The target is the Fe-S assembly protein IscX: MNLKWQDAEDIAIRLAEEHPDTDPLTVRFTDLHAWVVALPEFTDDPKKSNEKILEAIQMAWHEEYQDSRS

The starting binder is an antibody Fv: VH: EVQLVESGGGLVQPGRSLRLSCTASGFTGTHQLTSWVRQAPGKGLEWVAEIEQTLLSQHTEYAESVKGRFTISRDDSKSIVYLQMNSLRTEDTALYYCTRDHEEPVGDDPDDVEFGIVWGKGTTVTVSS VL: DIQMTQSPSSVSASVGDRVTITCRASQSVDFLLNWYQQKPGKAPKLLIYAADDLASGVPSRFSGSGSGTDFTLTISSLQPEDFASYFCQQIASAPRTFGGGTKVEME

Predicted structure:
């Protein structure tokens, strides 16, 4: 699977798997960026993130985090 | 169109306090990363502190040389970031800049942005007995 | 903390010269490195971000290269307005440390 910046929901699933105990809303964007880029499945240009992209990923990860706890 | 203006600098004795303000205008977006950077006379640039605002939380970081003495904070309803500087030392004498990360759309696609960093003109802090 | 070693501390050059400035990080910062230009009495101005991306309005004679620990800023043909001080900064982790600076001055 090749994850791109626009694949917020699929990225969020992987982040929830890699950081199961992390509340996504406590994560600063610089850490979020680094963790996305570090995913083995991530194949997009690391420089192509922006505020809107990271916000979408954080919110999608928050939904995964909430779902895993119910 | 985007602008940062620092204020609150001055001449103070060692051990005293000052509060610097960084007033932002023209910025859009919900994520904000604002930093204080200082430059002693005739010297290089030194990163001092940062505050990063996400939708639900804030994160702060400090240079070791100011940790415990300086506090960075944000005014809730105003585009102002503060640097509270306590227990000032002569080594804190510098021109203090605030900086902020900025994204601007390129062309017609609002998702295609160009990264920038905005600097203010700085405010001078002199700590002298 | 990541130390940034910038060299040279100064360089004397003439208009038209190629100028090369380097920064070395004490540990990897990946591509998370910025370059700034500062003229006397002015605030720094962003030149290069993400190691090799030109900031808006920066002439194409400026270029950046490198990743990890070794980075280079190049001015391909120095112009009169390029006599200034230059700084690198790593933004991989706090503290977001700067290099010591390089003063480019007229020969």
């Amino acid at each position: 699977m090749n994850l791109k910046w626009q694949d917020a929901e699929d990225i969020a699933i992987r982040l929830a798997e890699e950081h199961p105990d992390t509340d996504p809303l406590t994560v600063r964007f610089t850490d979020l960026h680094a963790w996305v880029v570090a995913l083995p499945e991530f194949t997009d240009d690391p420089k192509k993130s922006n505020e809107k992209i990271l916000e979408a990923i954080q919110m999608a990860w928050h939904e995964e985090y909430q779902d895993s706890r119910s | 169109e985007v602008q940062l203006v620092e204020s609150g600098g001055g001449l103070v004795q060692p051990g005293r306090s000052l509060r610097l303000s960084c007033t932002a205008s023209g910025f859009t977006g919900t994520h904000q990363l604002t930093s204080w950077v200082r430059q002693a006379p005739g010297k290089g640039l030194e990163w001092v502190a940062e505050i990063e605002q996400t939708l639900l939380s804030q994160h702060t970081e400090y240079a070791e040389s100011v940790k415990g003495r300086f506090t960075i904070s944000r005014d809730d309803s105003k585009s102002i970031v503060y640097l509270q500087m306590n227990s000032l030392r002569t080594e804190d004498t510098a021109l203090y800049y605030c900086t902020r990360d900025h994204e601007e759309p390129v062309g017609d696609d609002p998702d295609d942005v160009e990264f920038g960093i905005v600097w203010g003109k700085g405010t001078t802090v002199t700590v002298s007995s | 903390d990541i130390q940034m070693t910038q060299s040279p501390s100064s360089v004397s050059a003439s208009v038209g010269d190629r100028v090369t400035i380097t920064c070395r990080a004490s540990q990897s910062v990946d591509f998370l490195l910025n370059w700034y230009q500062q003229k006397p009495g002015k605030a720094p101005k962003l030149l290069i971000y993400a190691a090799d991306d030109l900031a808006s309005g920066v002439p194409s004679r400026f270029s950046g290269s490198g990743s990890g620990t070794d980075f280079t800023l190049t001015i391909s043909s120095l112009q009169p307005e390029d006599f200034a001080s230059y700084f690198c900064q790593q933004i991989a982790s706090a503290p977001r440390t700067f290099g010591g600076g390089t003063k480019v001055e007229m020969e």

Binder residues carry H: for the heavy chain or L: for the light chain, and residues without a prefix belong to the target. Numbering runs sequentially along each chain. All structures and outcomes here are computed, not measured in an experiment.

The site spans several helices and their adjoining loops. One stretch offers hydrophobic Leu25 and Phe29 beside positively charged Arg28. Another is rich in polar side chains, including Lys47, Asn50, Glu51, Lys52 and Glu55. Each trial mutates the best design so far, called the reference, and is compared with it.

## Trial 1: H:Ser57Tyr

In the H:Ser57Tyr variant, the predicted interaction with the target is preserved. This CDR-H2 serine only grazes Leu25 and Thr26, whereas tyrosine lies against Arg28, Phe29 and Gln58 and hydrogen-bonds to the Phe29 backbone. H:His31 gains a hydrogen bond to Glu51, but H:Glu52 loses its own to Phe29. The gains and losses may cancel, and the reference stays.

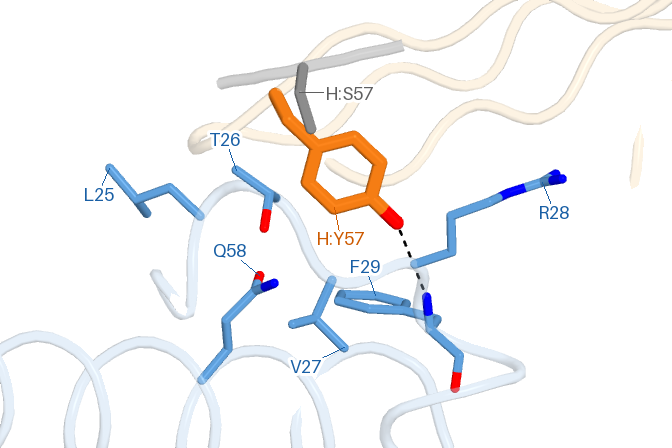
H:Ser57Tyr, with the old side chain in gray, the new one in orange, and target residues Leu25 to Phe29 and Gln58 in blue. Each close-up shows one of several predicted models, with close polar atoms joined by dashes; the text counts only contacts that most of the models share.

## Trial 2: H:His31Ser and H:Glu103Asp

After H:His31Ser and H:Glu103Asp, predicted affinity is greatly reduced. In the reference, H:His31 of CDR-H1 rests against Phe29 and Glu51, while H:Glu103 of CDR-H3 lies along Asn50 and Glu51 and hydrogen-bonds to the Glu51 backbone. Both replacements are shorter and may fall short of these partners. The variant cannot be placed reliably on the target, and the blame cannot be divided between the mutations. Neither is kept.

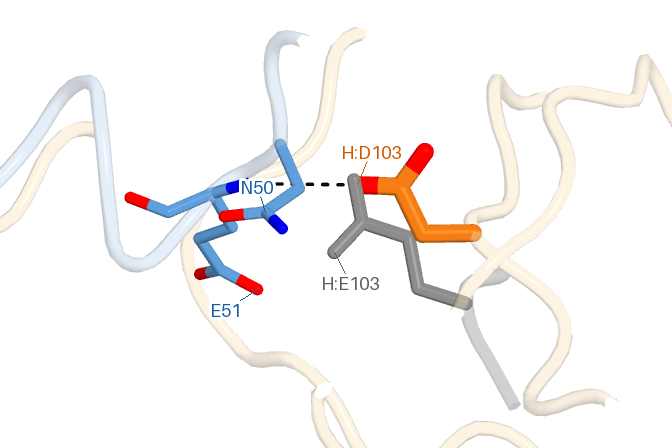
H:Glu103Asp beside target residues Asn50 and Glu51.

## Trial 3: H:Thr30Arg and L:Phe31Val

Modeled here are H:Thr30Arg and L:Phe31Val, and together they appear to impair binding. H:Thr30 in CDR-H1 hydrogen-bonds to Glu55 and, through its backbone, to Glu51. L:Phe31 in CDR-L1 covers Pro46 and Lys47. Arginine may be too long for the threonine's place despite its complementary charge, and valine offers less surface than a ring. With no trustworthy structure for the variant, both ideas remain guesses. The pair is dropped.

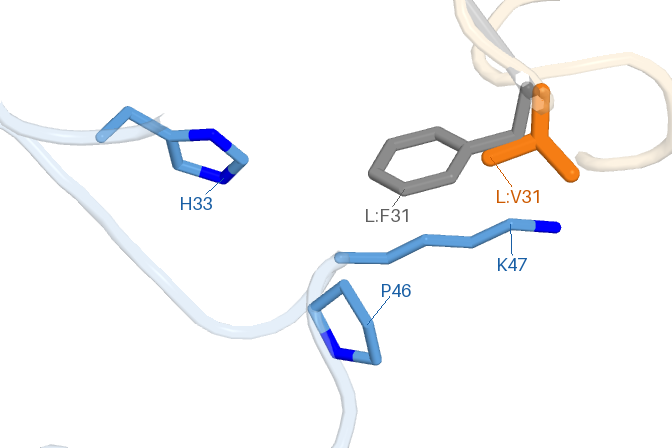
L:Phe31Val laid onto the earlier design's pose, with target residues His33, Pro46 and Lys47.

## Trial 4: H:Glu103Arg

After H:Glu103Arg, the binder is predicted to hold the target far more loosely than the reference does. The glutamate sits close to the similarly charged Glu51, so reversing its charge looks attractive on paper. However, it also hydrogen-bonds to the Glu51 backbone, and an arginine side chain cannot replace it as an acceptor. That could outweigh any attraction, though the variant's contacts are too uncertain to tell. Glutamate stays.

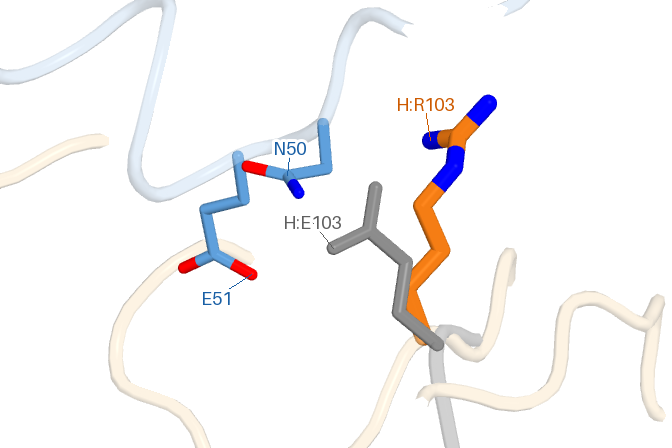
H:Glu103Arg laid onto the earlier design's pose, with target residues Asn50 and Glu51.

## Trial 5: H:Thr30Ser

In the H:Thr30Ser variant, the computed interaction is about as strong as before. Serine reproduces the threonine's hydrogen bond to Glu55 and its backbone bond to Glu51. The two residues share a hydroxyl and differ by a methyl group, which seems to contribute little here. With nothing gained, the reference keeps threonine.

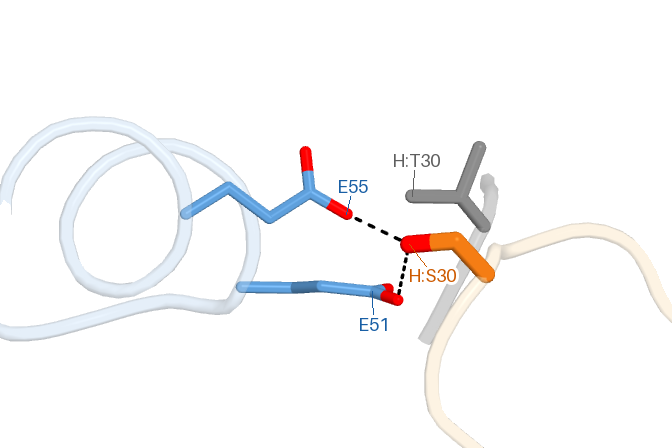
H:Thr30Ser beside target residues Glu51 and Glu55.

## Trial 6: H:His31Asp

Predicted affinity after H:His31Asp is sharply reduced. The mutation removes the ring that sits against Phe29 and Glu51, and it would put a negative charge beside that glutamate. No dependable bound structure emerges. Loss of the ring would fit both this result and the earlier pair containing serine, with repulsion a possible extra cost. Histidine is retained.

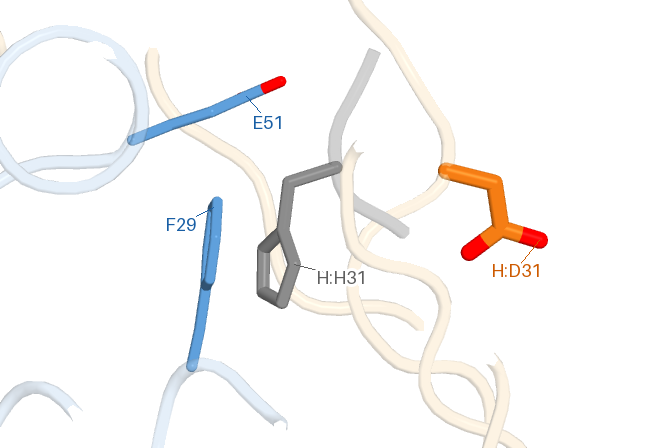
H:His31Asp laid onto the earlier design's pose, with target residues Phe29 and Glu51.

## Trial 7: H:Glu52Trp

The mutation modeled in this case is H:Glu52Trp, and it appears to impair binding severely. This CDR-H2 glutamate forms a salt bridge with Arg28 and a hydrogen bond to the Phe29 backbone. Tryptophan has no charge and is much larger, so it plausibly crowds a closely fitted polar spot, although where the variant would sit is unclear. The reference is unchanged.

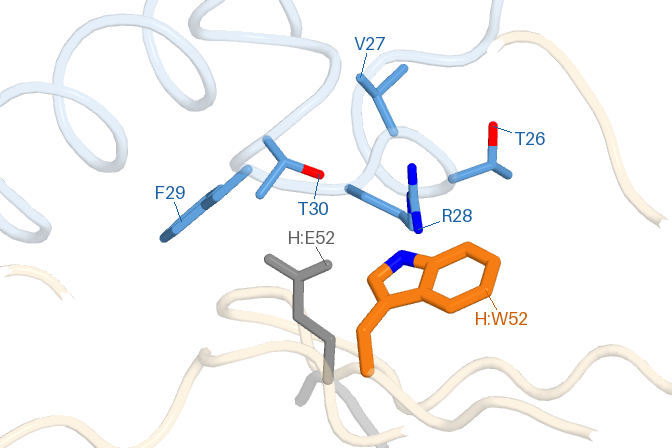
H:Glu52Trp beside target residues Thr26 to Thr30.

## Trial 8: L:Ala94Leu

After L:Ala94Leu, the binder is expected to grip the target far more tightly than the reference does. Alanine at this CDR-L3 position makes no lasting contact, but leucine reaches Arg28. Arginine has a hydrocarbon stem beneath its charged tip, which can make it a good neighbor for a nonpolar side chain.

The heavy chain adjusts too. H:Glu50 and H:Glu52 give up their salt bridges to Arg28, H:Glu52 settles against Phe29, and hydrogen bonds form from H:His31 to Glu51 and from H:Thr54 to Gln58. The benefit may come from this whole rearrangement. The variant becomes the reference.

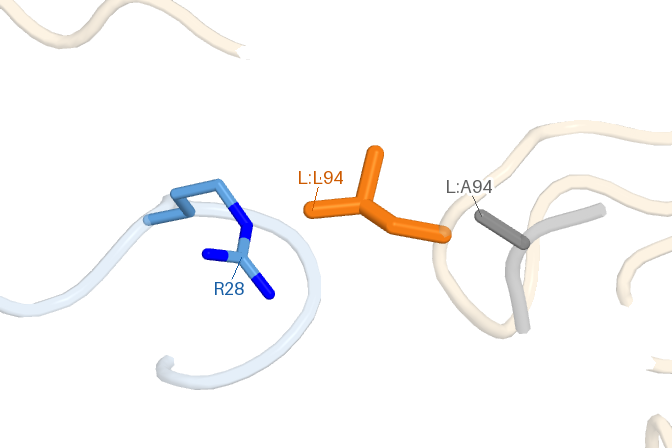
L:Ala94Leu beside target residue Arg28.

## Trial 9: H:Leu56Tyr

In the H:Leu56Tyr variant, the modeled interaction is weakened. The CDR-H2 leucine nestles against Leu25, Met59 and His62, and tyrosine keeps only Leu25 and Met59. The salt bridges from H:Glu50 and H:Glu52 to Arg28 return, while the recently gained hydrogen bonds to Glu51 and Gln58 disappear. The larger ring seems to push the interface back toward its earlier arrangement. Leucine stays.

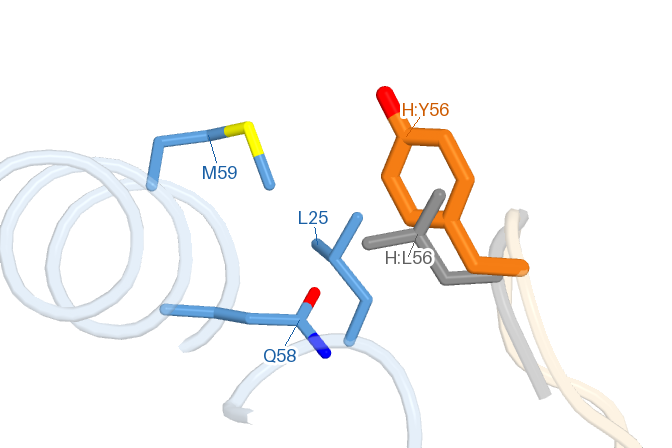
H:Leu56Tyr with the old binder laid onto the new pose, beside target residues Leu25, Gln58 and Met59.

## Trial 10: H:Leu55His and L:Leu32Tyr

With H:Leu55His and L:Leu32Tyr, predicted affinity is improved. In CDR-H2, histidine stays against Glu55, though without the backbone hydrogen bond that leucine makes. In CDR-L1, tyrosine replaces a leucine with no consistent partner, and it both leans on His33 and hydrogen-bonds to it. Elsewhere, the H:His31 backbone bonds to Glu55, and H:Leu56 trades His62 for Gln58. The tyrosine's reach is a tempting explanation, but neither mutation is tested alone. Both enter the reference.

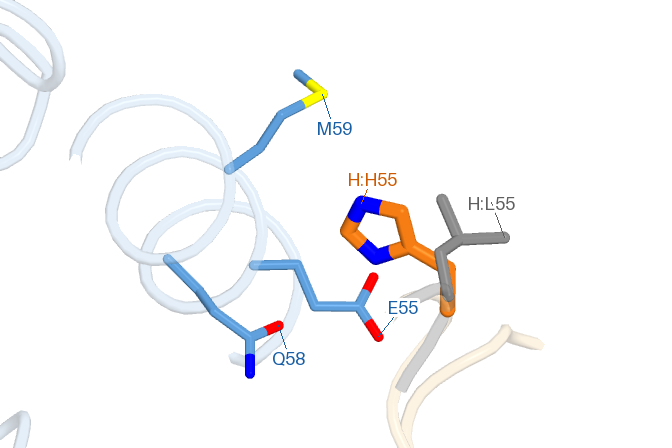
H:Leu55His beside target residues Glu55, Gln58 and Met59.

## Trial 11: L:Phe31Leu

Modeled next is L:Phe31Leu, which appears to leave binding essentially unaffected. Phenylalanine lies against His33, Pro46 and Lys47, whereas leucine only brushes Pro46 and Lys47. Neighboring L:Tyr32 gains a hydrogen bond to the Ala34 backbone, which may offset the lost surface. The reference keeps phenylalanine.

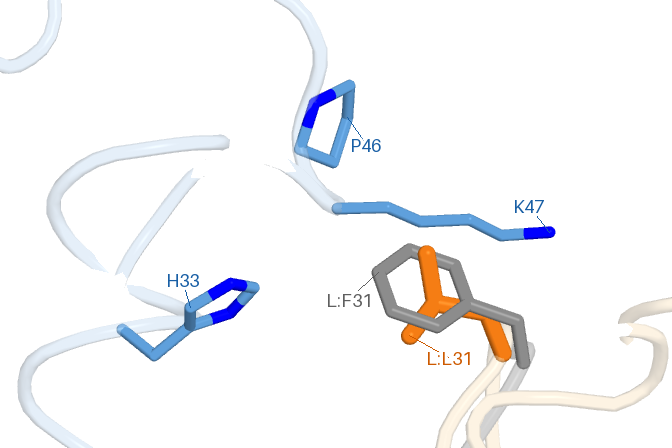
L:Phe31Leu beside target residues His33, Pro46 and Lys47.

## Trial 12: H:Asp111Ser

After H:Asp111Ser, the binder is predicted to hold on about as tightly as the reference does. This CDR-H3 position loses its salt bridge to Lys52 but keeps its backbone hydrogen bond to Asn50, and L:Arg96 picks up a hydrogen bond to the target's Thr30. Either that compensates or the salt bridge is worth little, as is common when water competes for the charges. The mutation is not carried forward.

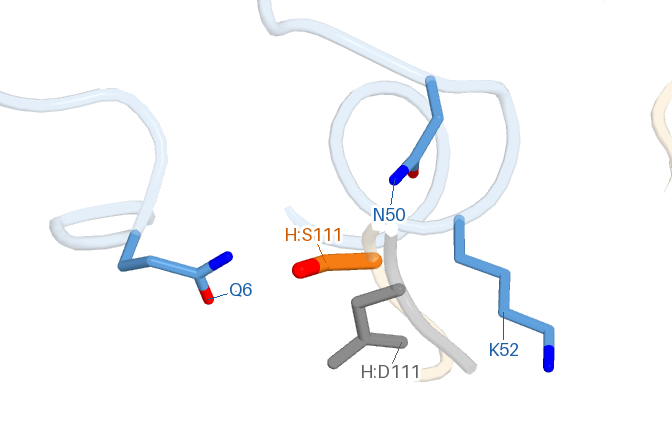
H:Asp111Ser beside target residues Gln6, Asn50 and Lys52.

## Trial 13: L:Ala92Arg

In the L:Ala92Arg variant, the predicted interaction is strengthened. The CDR-L3 alanine has no stable contact with the target. Arginine extends to form a salt bridge with Asp31 and rests against Ala34, while L:Tyr32 gains a hydrogen bond to the Ala34 backbone. Length and complementary charge probably work together, adding a contact without sacrificing existing ones. This variant becomes the reference.

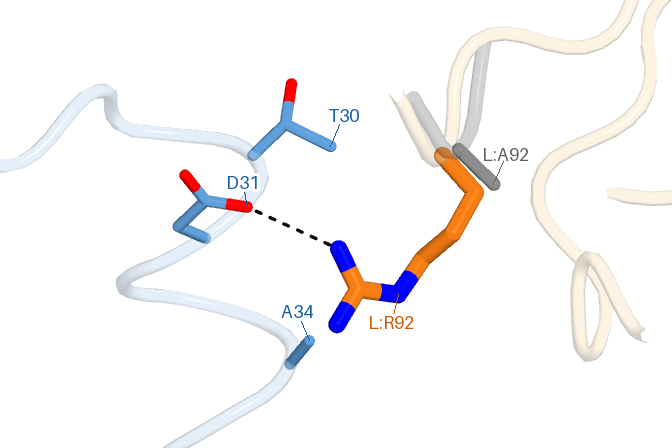
L:Ala92Arg beside target residues Thr30, Asp31 and Ala34.

## Trial 14: H:Leu56Val and H:His59Phe

Computed affinity after H:Leu56Val and H:His59Phe, both in CDR-H2, is greatly reduced. Valine still touches Leu25 but no longer reaches Gln58 or Met59. Phenylalanine spreads from Thr26 across Val27 and Arg28, yet cannot make the histidine's hydrogen bond to the Leu25 backbone. H:Ser57 bonds to that backbone instead, but the links from H:His31 to Glu55, H:Glu52 to the surface of Phe29, and H:Thr54 to Gln58 all lose contacts. Either mutation could be unsettling the loop, and both are dropped.

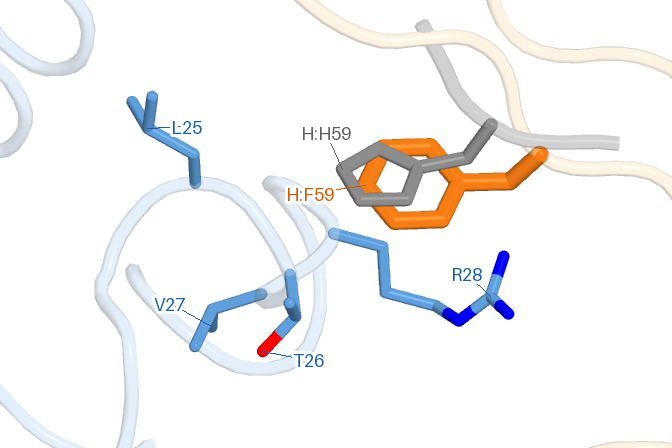
H:His59Phe beside target residues Leu25 to Arg28.

## Trial 15: H:Glu103Tyr

What is modeled here is H:Glu103Tyr, and it appears to impair binding. Tyrosine remains against Asn50 and Glu51 and removes the close pairing of negative charges. However, the hydrogen bond to the Glu51 backbone goes, as does the one from the H:Asp111 backbone to Asn50. Together with the arginine result, this suggests that the glutamate's hydrogen bonding is worth more than its repulsion costs. Glutamate is retained.

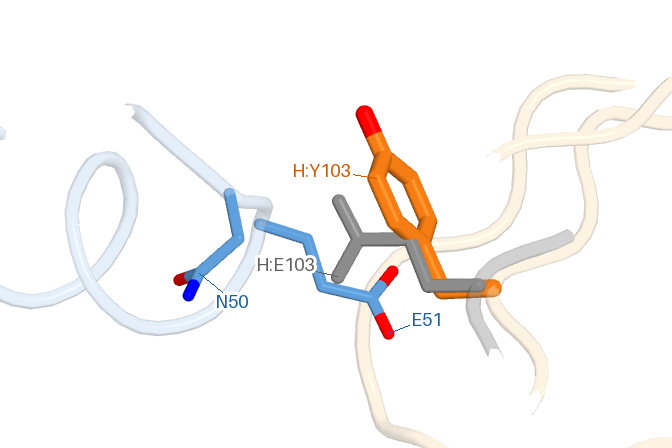
H:Glu103Tyr beside target residues Asn50 and Glu51.

## The final design

The best design overall comes from trial 13 and carries H:Leu55His, L:Leu32Tyr, L:Ala92Arg and L:Ala94Leu. It is predicted to bind far better than the start, and its interface is modeled with confidence.

Its sequence is: VH: EVQLVESGGGLVQPGRSLRLSCTASGFTGTHQLTSWVRQAPGKGLEWVAEIEQTHLSQHTEYAESVKGRFTISRDDSKSIVYLQMNSLRTEDTALYYCTRDHEEPVGDDPDDVEFGIVWGKGTTVTVSS VL: DIQMTQSPSSVSASVGDRVTITCRASQSVDFYLNWYQQKPGKAPKLLIYAADDLASGVPSRFSGSGSGTDFTLTISSLQPEDFASYFCQQIRSLPRTFGGGTKVEME

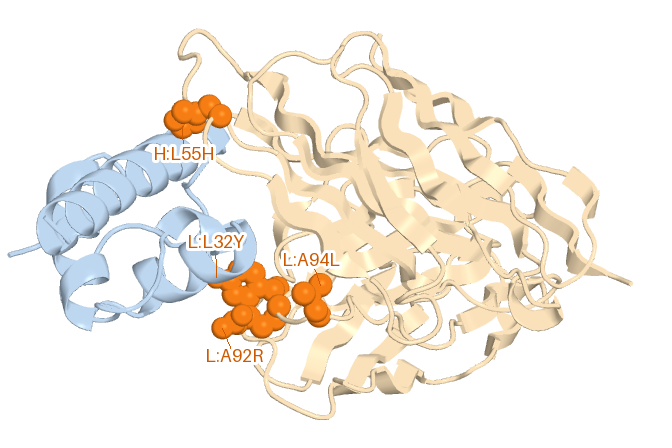
The final complex, with the target in pale blue, the binder in pale orange, and side chains that differ from the start as orange spheres.

## What IscX wants from a binder

The predictions favor a heavy chain that keeps its close fit around Phe29, Glu51 and Glu55. That means histidine at H:31, glutamates at H:52 and H:103 to bond with the target's backbone, and a small hydroxyl side chain at H:30. Leucine at H:56 suits the patch formed by Leu25 and Met59.

On the light chain, they favor side chains long enough to reach the target: nonpolar leucine at L:94 against Arg28, and positive arginine at L:92 opposite Asp31. Tyrosine at L:32 and histidine at H:55 are supported as a pair. The ring at L:31 and the charge at H:111 look negotiable.

The changes to avoid, by these predictions, are large aromatics at H:52 or H:56, aspartate at H:31, and shortening H:56 while removing the hydrogen-bonding ring at H:59. The same goes for replacing H:Glu103 merely because it sits near another negative charge.